# Nanobody against a *Sphingobium* toxin: changes at the binding site

The site on this toxin is a mixed surface. Helices supply greasy residues (Ile14, Val34, Ile37, Ile41) and Trp18, but also acids (Asp12, Asp15, Asp31) and bases (Arg38, Arg42). A strand beside them adds Ile4, Val5 and Leu6. A binder has to cover the greasy parts while giving each charge a suitable partner.

The target is a toxin from unclassified *Sphingobium*, and the binder is a nanobody. Structures and outcomes here are all computed by a structure prediction model, not measured. Residues are numbered sequentially along each chain shown.

Target toxin: MRQIVLRPQAQDDIDKIWDYSAEQWDMDQADAYVGDIRAAIRFIATSPFIGTDCAHLARGLRKLNSGSHAIFYLHGNERIDIVRILHQRADHLNYLE

Starting nanobody: EVQLQASGGGLVQAGGSLRLSCAASGRTLRTAIVAWFRQAPGKEREFVTAINVFLEETSYTDSVKGRFTISRDNAKNTVYLEMNSLKPEDTAVYYCATGRWRGGLDPERPEDYDYWGQGTQVTVSS

Predicted starting complex, target first:
């Protein structure tokens, strides 16, 4: 399995997703929802081509959906960089660098 | 900024147990890597264990495998080190440290951690 690296903005995205989920539901459900994101990230690390090609947003970028969020990532031979985790309905161009 | 408070140390007889706590303030540990290091008198600080909190991945130095368990409580923003079957050679000041998970981070390298707690003394008598 490739090494998983969460970029700082993706770490902030996870924290914001957890906070929102806990406010809307409860901490157990927020943990479960973020747990689903974790599982999707682990899946990316074993099968990096599973996500959709997003080269139109950035070279080499791919995305995989988990719940209401899209996980944007780059992959290499030795590691997977998780770039952002954004709501599926967000204008992703505004959040990707 | 993260501030770390390590606690739970003390004097215990060989074979005994202790639980150390590393409580964080200023920032959630949910996506952090948190480690315990220890330093015995006259020795260099050595790696004990680490947890990548988000990925729920743990690592341990060989001498503590099967005896020590690292865990987290996100609601309390705290990481624990459960130490069982303690030996006199476990005697040391124990420090917790944290950093953001980044590419190329080696969990065993002290210089890869951004924030350090005050130490808590663990003394194991024979």
């Amino acid at each position: 399995m490739r090494q998983i690296v969460l970029r700082p903005q993706a770490q902030d995205d996870i924290d914001k997703i957890w906070d929102y989920s806990a406010e809307q539901w409860d901490m157990d459900q927020a943990d479960a929802y973020v747990g689903d994101i974790r599982a999707a990230i682990r899946f990316i690390a074993t099968s990096p081509f599973i996500g959709t090609d997003c080269a139109h947003l950035a070279r080499g970028l791919r995305k995989l959906n988990s719940g209401s969020h899209a996980i944007f990532y780059l992959h290499g031979n030795e590691r997977i960089d998780i770039v952002r985790i954004l709501h599926q309905r967000a204008d992703h161009l505004n959040y990707l660098e | 900024e993260v501030q770390l408070q390590a606690s739970g140390g003390g004097l215990v007889q060989a074979g005994g147990s202790l639980r150390l706590s590393c409580a964080a303030s200023g920032r959630t540990l949910r996506t952090a890597i948190v480690a315990w290091f220890r330093q015995a008198p006259g020795k260099e600080r050595e790696f004990v264990t680490a947890i990548n909190v988000f990925l729920e991945e743990t690592s341990y130095t060989d001498s503590v495998k099967g005896r020590f368990t690292i865990s987290r409580d996100n609601a309390k923003n705290t990481v624990y080190l459960e130490m069982n079957s303690l030996k006199p050679e476990d005697t040391a000041v124990y420090y917790c440290a944290t950093g953001r998970w980044r590419g190329g981070l080696d969990p065993e390298r002290p210089e890869d951690y951004d924030y350090w707690g005050q130490g808590t003394q663990v003394t194991v008598s024979s």

Each mutant is compared with the working design, the best version so far, which is at first the starting nanobody.

## Arg30→Ile

Arg30, in CDR1, lies against the toxin's Trp18. The change swaps a long, charged side chain for a compact, greasy one.

This mutant is predicted to strengthen binding, and it becomes the working design. Ile30 touches Ile14 as well as Trp18, and its backbone hydrogen-bonds to Asp15. Neighboring Thr31 gains contacts with Asp15, while Trp101 loses a hydrogen bond to the backbone of Ile4. A nonpolar side chain probably suits Ile14 and Trp18 better than a charged one.

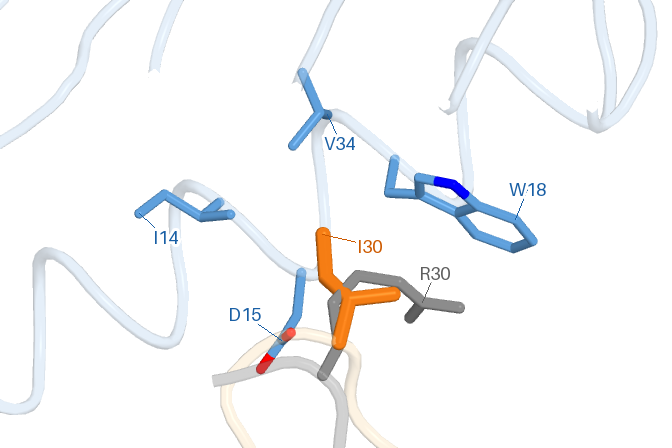
Close-up of Arg30→Ile, with the old side chain in gray, the new one in orange and the toxin's Ile14, Asp15, Trp18 and Val34 in blue. Throughout, dashed lines are the polar contacts of just the one model drawn; the text counts only contacts that most of the models share.

## Thr31→His

Thr31, also in CDR1, touches the toxin's Gln11, Ile14 and Asp15. Both its backbone and its side chain hydrogen-bond to Asp15. Histidine is larger and carries a ring.

The change is predicted to diminish binding by a large margin, and the working design stays as it is. The model cannot place His31 with confidence, so no new contacts can be read. The added bulk may be hard to fit here.

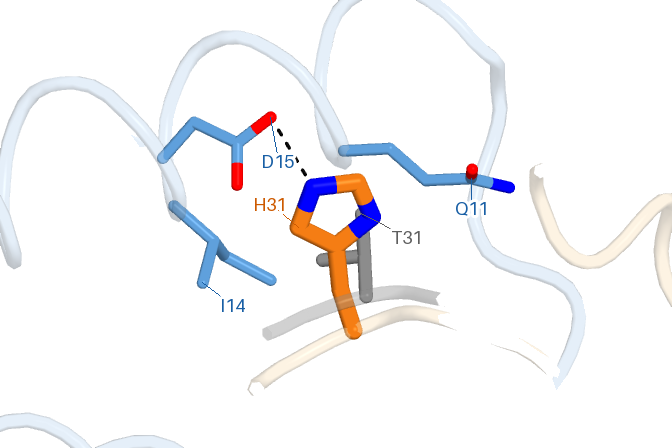
Close-up of Thr31→His beside the toxin's Gln11, Ile14 and Asp15.

## Ile30→Arg/Thr31→Ser/Glu56→Trp

This mutant changes three residues. Ile30 touches Ile14 and Trp18, Thr31 makes the Asp15 contacts described above, and Glu56, in CDR2, forms a salt bridge with the toxin's Arg38.

Together the changes are predicted to weaken binding greatly, and they are not kept. Arg30 rests against Asp15 and Trp18. Ser31 keeps both hydrogen bonds to Asp15 and adds one to the backbone of Gln11, but loses Ile14. Trp56 still covers Arg38, without the salt bridge. Restoring Arg30 undoes an earlier gain and so probably accounts for part of the loss; the rest cannot be divided among the changes.

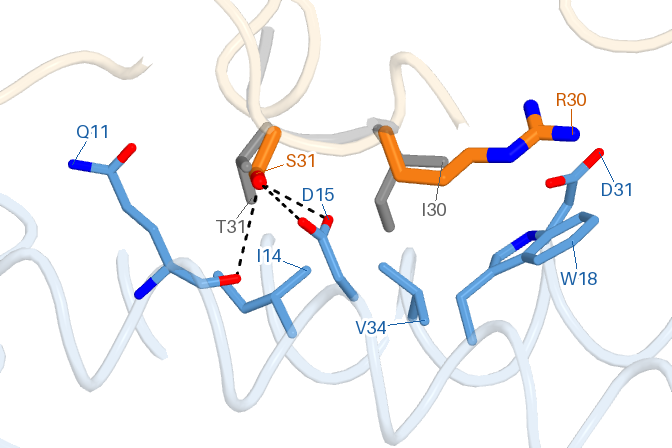
Close-up of Thr31→Ser and Ile30→Arg near the toxin's Gln11, Ile14, Asp15, Trp18, Asp31 and Val34.

## Leu29→Lys

Leu29, in CDR1, sits against the toxin's Asp15. Lysine puts a positive charge next to that acid.

Predicted binding is about the same, so the working design stands. Lys29 still touches Asp15, but no salt bridge appears. Elsewhere, the binder's Arg27 reaches Trp18 and Glu56 pairs with Arg42, while Trp101 loses contact with Ile4. Opposite charges nearby evidently do not guarantee a gain.

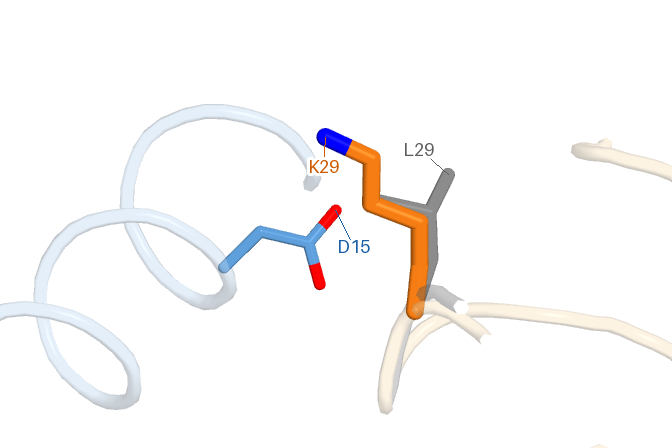
Close-up of Leu29→Lys next to the toxin's Asp15.

## Arg27→Lys/Thr31→Val/Leu55→Tyr

Arg27 forms a salt bridge with the toxin's Asp19. Thr31 holds Asp15 and also touches Gln11 and Ile14. Leu55, in CDR2, rests against Ile4, and its backbone hydrogen-bonds to Arg42.

This mutant is predicted to bind far more weakly and is dropped. None of the three new residues is placed confidently, so the contacts cannot show which change does the harm. Valine does lack the hydroxyl that lets Thr31 hydrogen-bond to Asp15, which may contribute.

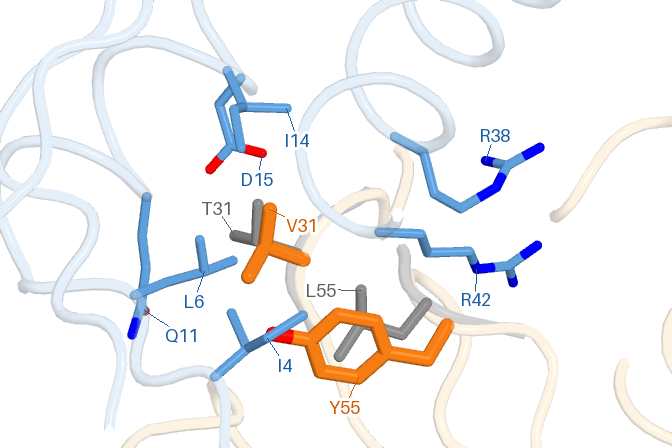
Close-up of Thr31→Val and Leu55→Tyr with the toxin's Ile4, Leu6, Gln11, Ile14, Asp15, Arg38 and Arg42.

## Thr31→Arg

Here Thr31 changes alone, giving up its small hydroxyl side chain beside Asp15 for a long, positively charged one.

A large drop in binding is predicted, and the working design is unchanged. Arg31 has no reliable placement against the toxin. Its charge could in principle attract Asp15, but its size, as with histidine, may be too much for this spot.

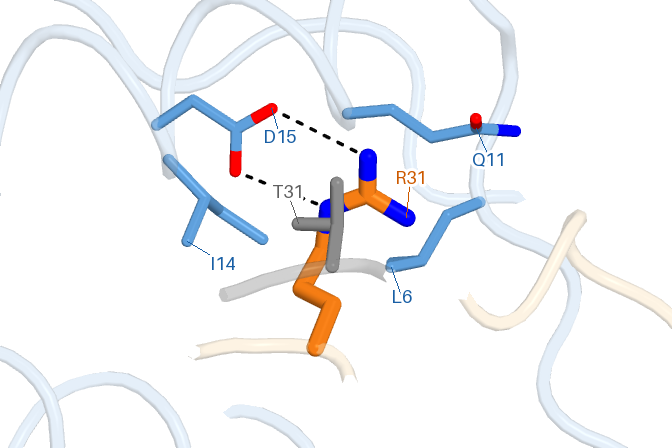
Close-up of Thr31→Arg around the toxin's Leu6, Gln11, Ile14 and Asp15.

## Ile30→Phe

Ile30 touches Ile14 and Trp18, and its backbone hydrogen-bonds to Asp15. Phenylalanine is also nonpolar, but larger and aromatic.

The change is predicted to weaken binding severely, so Ile30 stays. Phe30 makes no lasting contact with the toxin, and Thr31 loses its backbone hydrogen bond to Asp15. Being greasy is apparently not enough at this position; the larger ring may not fit.

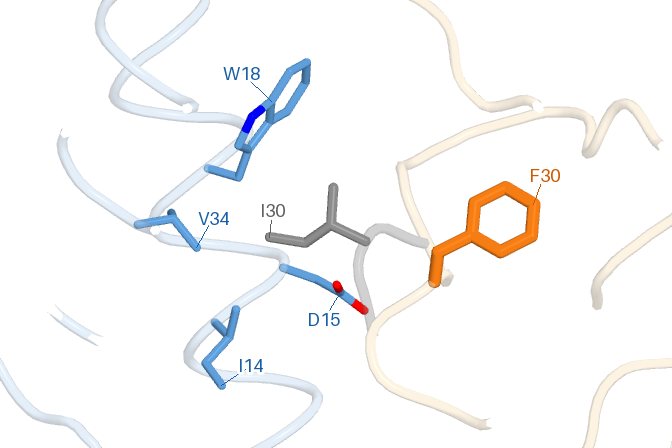
Close-up of Ile30→Phe by the toxin's Ile14, Asp15, Trp18 and Val34.

## Glu56→Asp

Glu56 lies along Arg38 and forms a salt bridge with it. Aspartate keeps the negative charge on a shorter side chain.

Binding is predicted to hold about level, and Glu56 is retained. Asp56 has no stable contact with the toxin, probably because it is too short to reach. Thr31 also loses its backbone hydrogen bond to Asp15, while the binder's Ala75 meets Met27. The prediction does not seem to hinge on the Arg38 salt bridge.

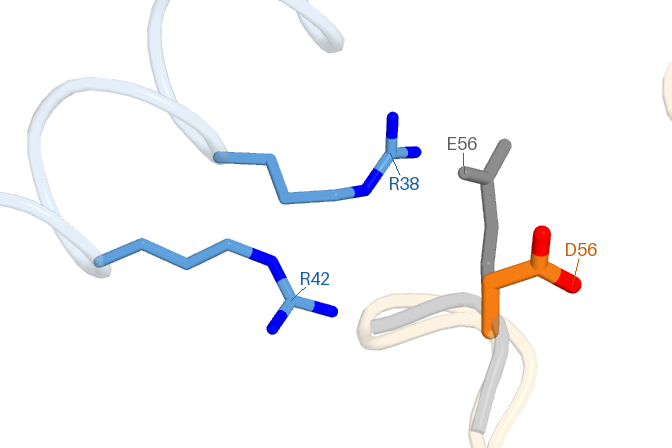
Close-up of Glu56→Asp facing the toxin's Arg38 and Arg42.

## Trp101→Pro

Trp101, in CDR3, covers the toxin's Ile4 and Leu6, and its backbone hydrogen-bonds to Gln11. Proline removes the large aromatic side chain.

The mutant is predicted to boost binding and becomes the working design. Pro101 keeps the backbone hydrogen bond to Gln11 but gives up the contacts with Ile4 and Leu6. The listed contacts do not explain why losing them should help.

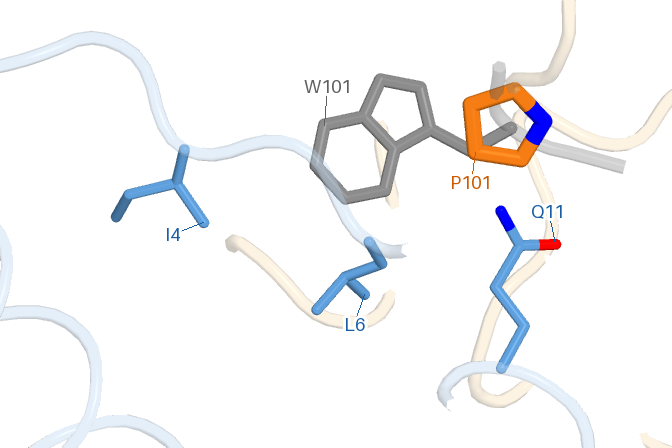
Close-up of Trp101→Pro near the toxin's Ile4, Leu6 and Gln11.

## Ile30→Ser/Glu56→Arg/Arg100→Gly

Ile30 now touches only Trp18, and Glu56 pairs with Arg38. Arg100, in CDR3, hydrogen-bonds to Gln11 and forms salt bridges with Asp12 and Asp15.

Together these changes are predicted to diminish binding sharply, and none is carried forward. Ser30 still meets Trp18, Arg56 sits close to the equally positive Arg38, and Gly100 makes no durable contact. The whole binder shifts, losing hydrogen bonds from Asn74 to Asp31 and from the backbone of Pro101 to Gln11. Losing the positive charge opposite two acids is a plausible cause, but the three effects cannot be separated.

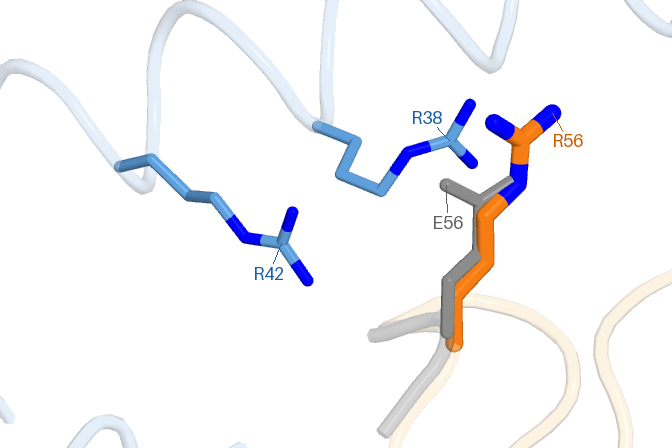
Close-up of Glu56→Arg against the toxin's Arg38 and Arg42.

## Pro101→Tyr/Arg102→Met/Gly103→Trp

These are three neighbors in CDR3. Pro101 offers a backbone hydrogen bond to Gln11, while Arg102 and Gly103 have no lasting contact with the toxin.

The combination is predicted to strengthen binding and becomes the working design. Tyr101 touches Pro8, Gln11 and Asp12 and hydrogen-bonds to Asp12. Met102 covers Val5 and Leu6, with a backbone hydrogen bond to Gln11, and Trp103 covers Val5, Arg7 and Pro8. The backbones of Thr31 and Arg100 also bond to Gln11, though Asn74 loses Asp31. More nonpolar surface against the strand likely helps, but the credit is shared.

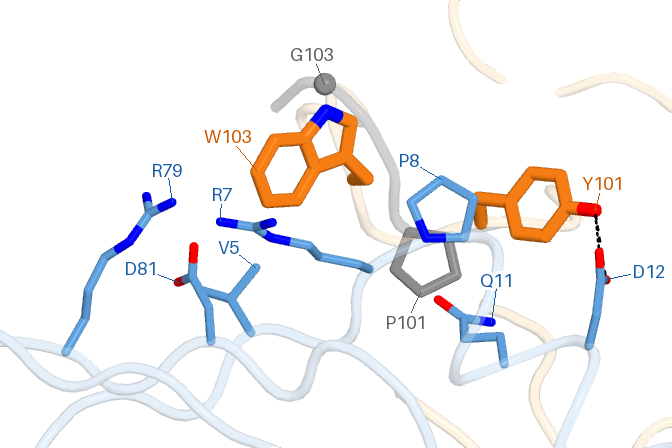
Close-up of Gly103→Trp and Pro101→Tyr with the toxin's Val5, Arg7, Pro8, Gln11, Asp12, Arg79 and Asp81.

## Tyr101→Val

Tyr101 lies against Pro8, Gln11 and Asp12 and hydrogen-bonds to Asp12. Valine is smaller and has no hydroxyl.

Binding is predicted to weaken, and Tyr101 stays. Val101 keeps only a backbone hydrogen bond to Gln11. Arg100 loses its own backbone bond there, Met102 leaves Val5, and Thr31's backbone turns from Gln11 to Asp15. Asn74 gains Trp18 and Asp31, which does not make up the difference. Valine probably offers too little surface and polarity.

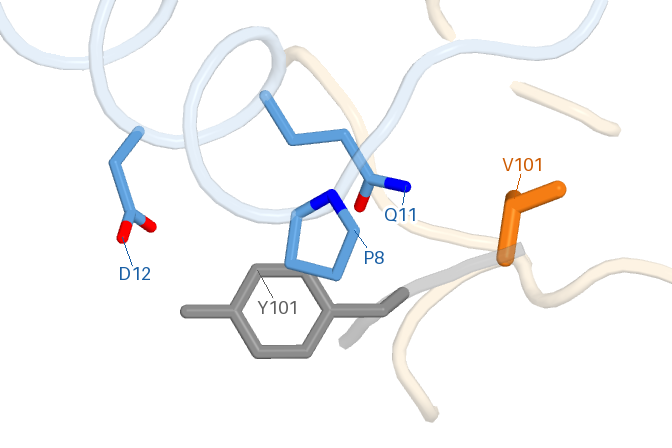
Close-up of Tyr101→Val beside the toxin's Pro8, Gln11 and Asp12.

## Met102→Tyr

Met102 covers Val5 and Leu6, and its backbone hydrogen-bonds to Gln11. Tyrosine is bulkier and adds a hydroxyl.

The change is predicted to diminish binding, and Met102 is kept. Tyr102 holds no lasting contact with the toxin, although Asn74 regains its hydrogen bond to Asp31. The rigid, more polar ring may suit the greasy strand less well than methionine.

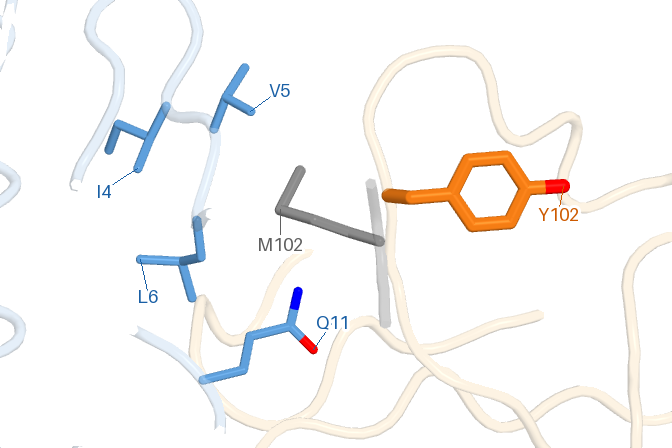
Close-up of Met102→Tyr near the toxin's Ile4, Val5, Leu6 and Gln11.

## Tyr101→Phe

This change removes only the hydroxyl of Tyr101, the side chain that reaches Pro8, Gln11 and Asp12.

The mutant is predicted to bind far more weakly, and the working design stands. Phe101 loses the hydrogen bond to Asp12 and the side-chain contacts too, leaving a backbone hydrogen bond to Gln11. The hydroxyl is probably important beside this acid, though the contacts do not show why phenylalanine fares worse than valine.

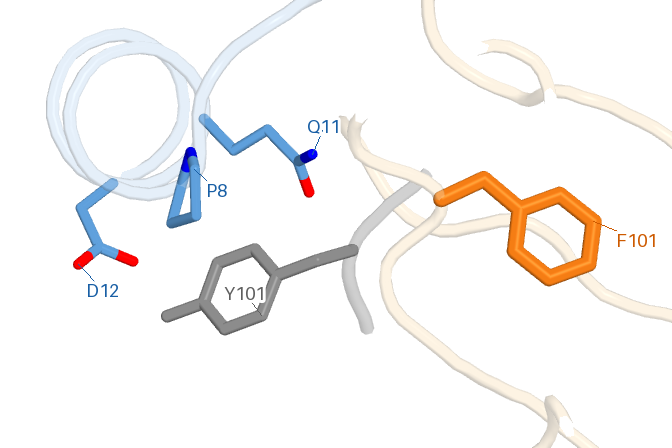
Close-up of Tyr101→Phe by the toxin's Pro8, Gln11 and Asp12.

## Arg100→Lys

Arg100 forms salt bridges with Asp12 and Asp15. It also touches Gln11, with hydrogen bonds from both its backbone and its side chain. Lysine keeps the positive charge.

Weaker binding is predicted, so Arg100 remains. Lys100 retains only the backbone hydrogen bond to Gln11. Nearby, Tyr101 leaves Asp12, Glu56 loses Arg42 and Thr31 loses its backbone bond to Gln11, while Trp103 gains Ile4 and Leu6 and Thr31 gains Leu6. Arginine can form more hydrogen bonds than lysine, which may matter here.

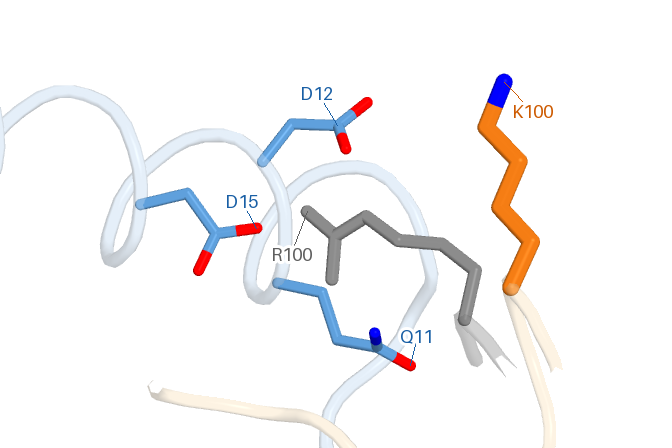
Close-up of Arg100→Lys facing the toxin's Gln11, Asp12 and Asp15.

## Phe54→Leu

Phe54, in CDR2, touches Leu6, Ile14, Val34, Ile37, Arg38 and Ile41, and its backbone hydrogen-bonds to Arg38. Leucine is nonpolar too, but smaller.

The change is predicted to weaken binding, and Phe54 stays. Leu54 keeps the backbone hydrogen bond but reaches only Leu6 and Ile14. Trp103 picks up Arg79 and Asp81 without making up the loss. The smaller side chain likely leaves part of the greasy patch uncovered.

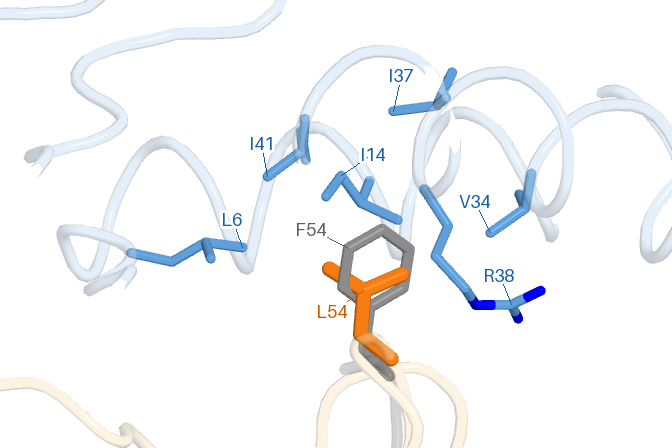
Close-up of Phe54→Leu among the toxin's Leu6, Ile14, Val34, Ile37, Arg38 and Ile41.

## The best design

The overall best is the Pro101→Tyr/Arg102→Met/Gly103→Trp mutant, which also carries Arg30→Ile. Its predicted binding is far stronger than that of the starting nanobody.

Final nanobody: EVQLQASGGGLVQAGGSLRLSCAASGRTLITAIVAWFRQAPGKEREFVTAINVFLEETSYTDSVKGRFTISRDNAKNTVYLEMNSLKPEDTAVYYCATGRYMWGLDPERPEDYDYWGQGTQVTVSS

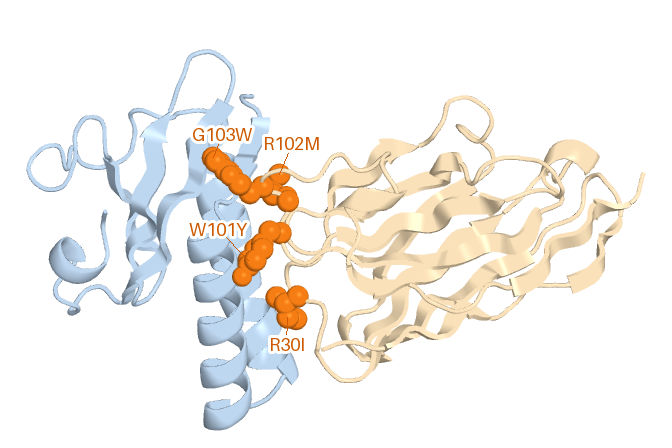
The whole final complex, with the toxin in pale blue, the nanobody in pale orange and the side chains that differ from the start as orange spheres.

## What this target wants from a binder

The predictions favor a large aromatic side chain at position 54, where phenylalanine spans the greasy patch between the helices and strand and leucine covers less. At position 30 they favor compact, nonpolar isoleucine over arginine or phenylalanine. Serine there is tried only alongside other changes.

Position 31 favors small, hydroxyl-bearing threonine near Asp15. Histidine and arginine each cost a great deal alone; serine and valine appear only in losing combinations, so their own effects are unknown.

Position 100 favors arginine, facing Asp12 and Asp15, and lysine's positive charge is not a full substitute. In the final loop, position 101 favors tyrosine, with both its ring and its hydroxyl, and position 102 favors methionine over tyrosine against Val5 and Leu6. Trp103 appears to add cover, but it is never tested apart from its neighbors.

Position 56 looks more forgiving: aspartate does about as well as glutamate, while tryptophan and arginine appear only in losing combinations. Still, placing a positive charge next to Arg38 is a sensible thing to avoid. So are bulky side chains at positions 30 and 31, and trimming the side chains at 54 and 101.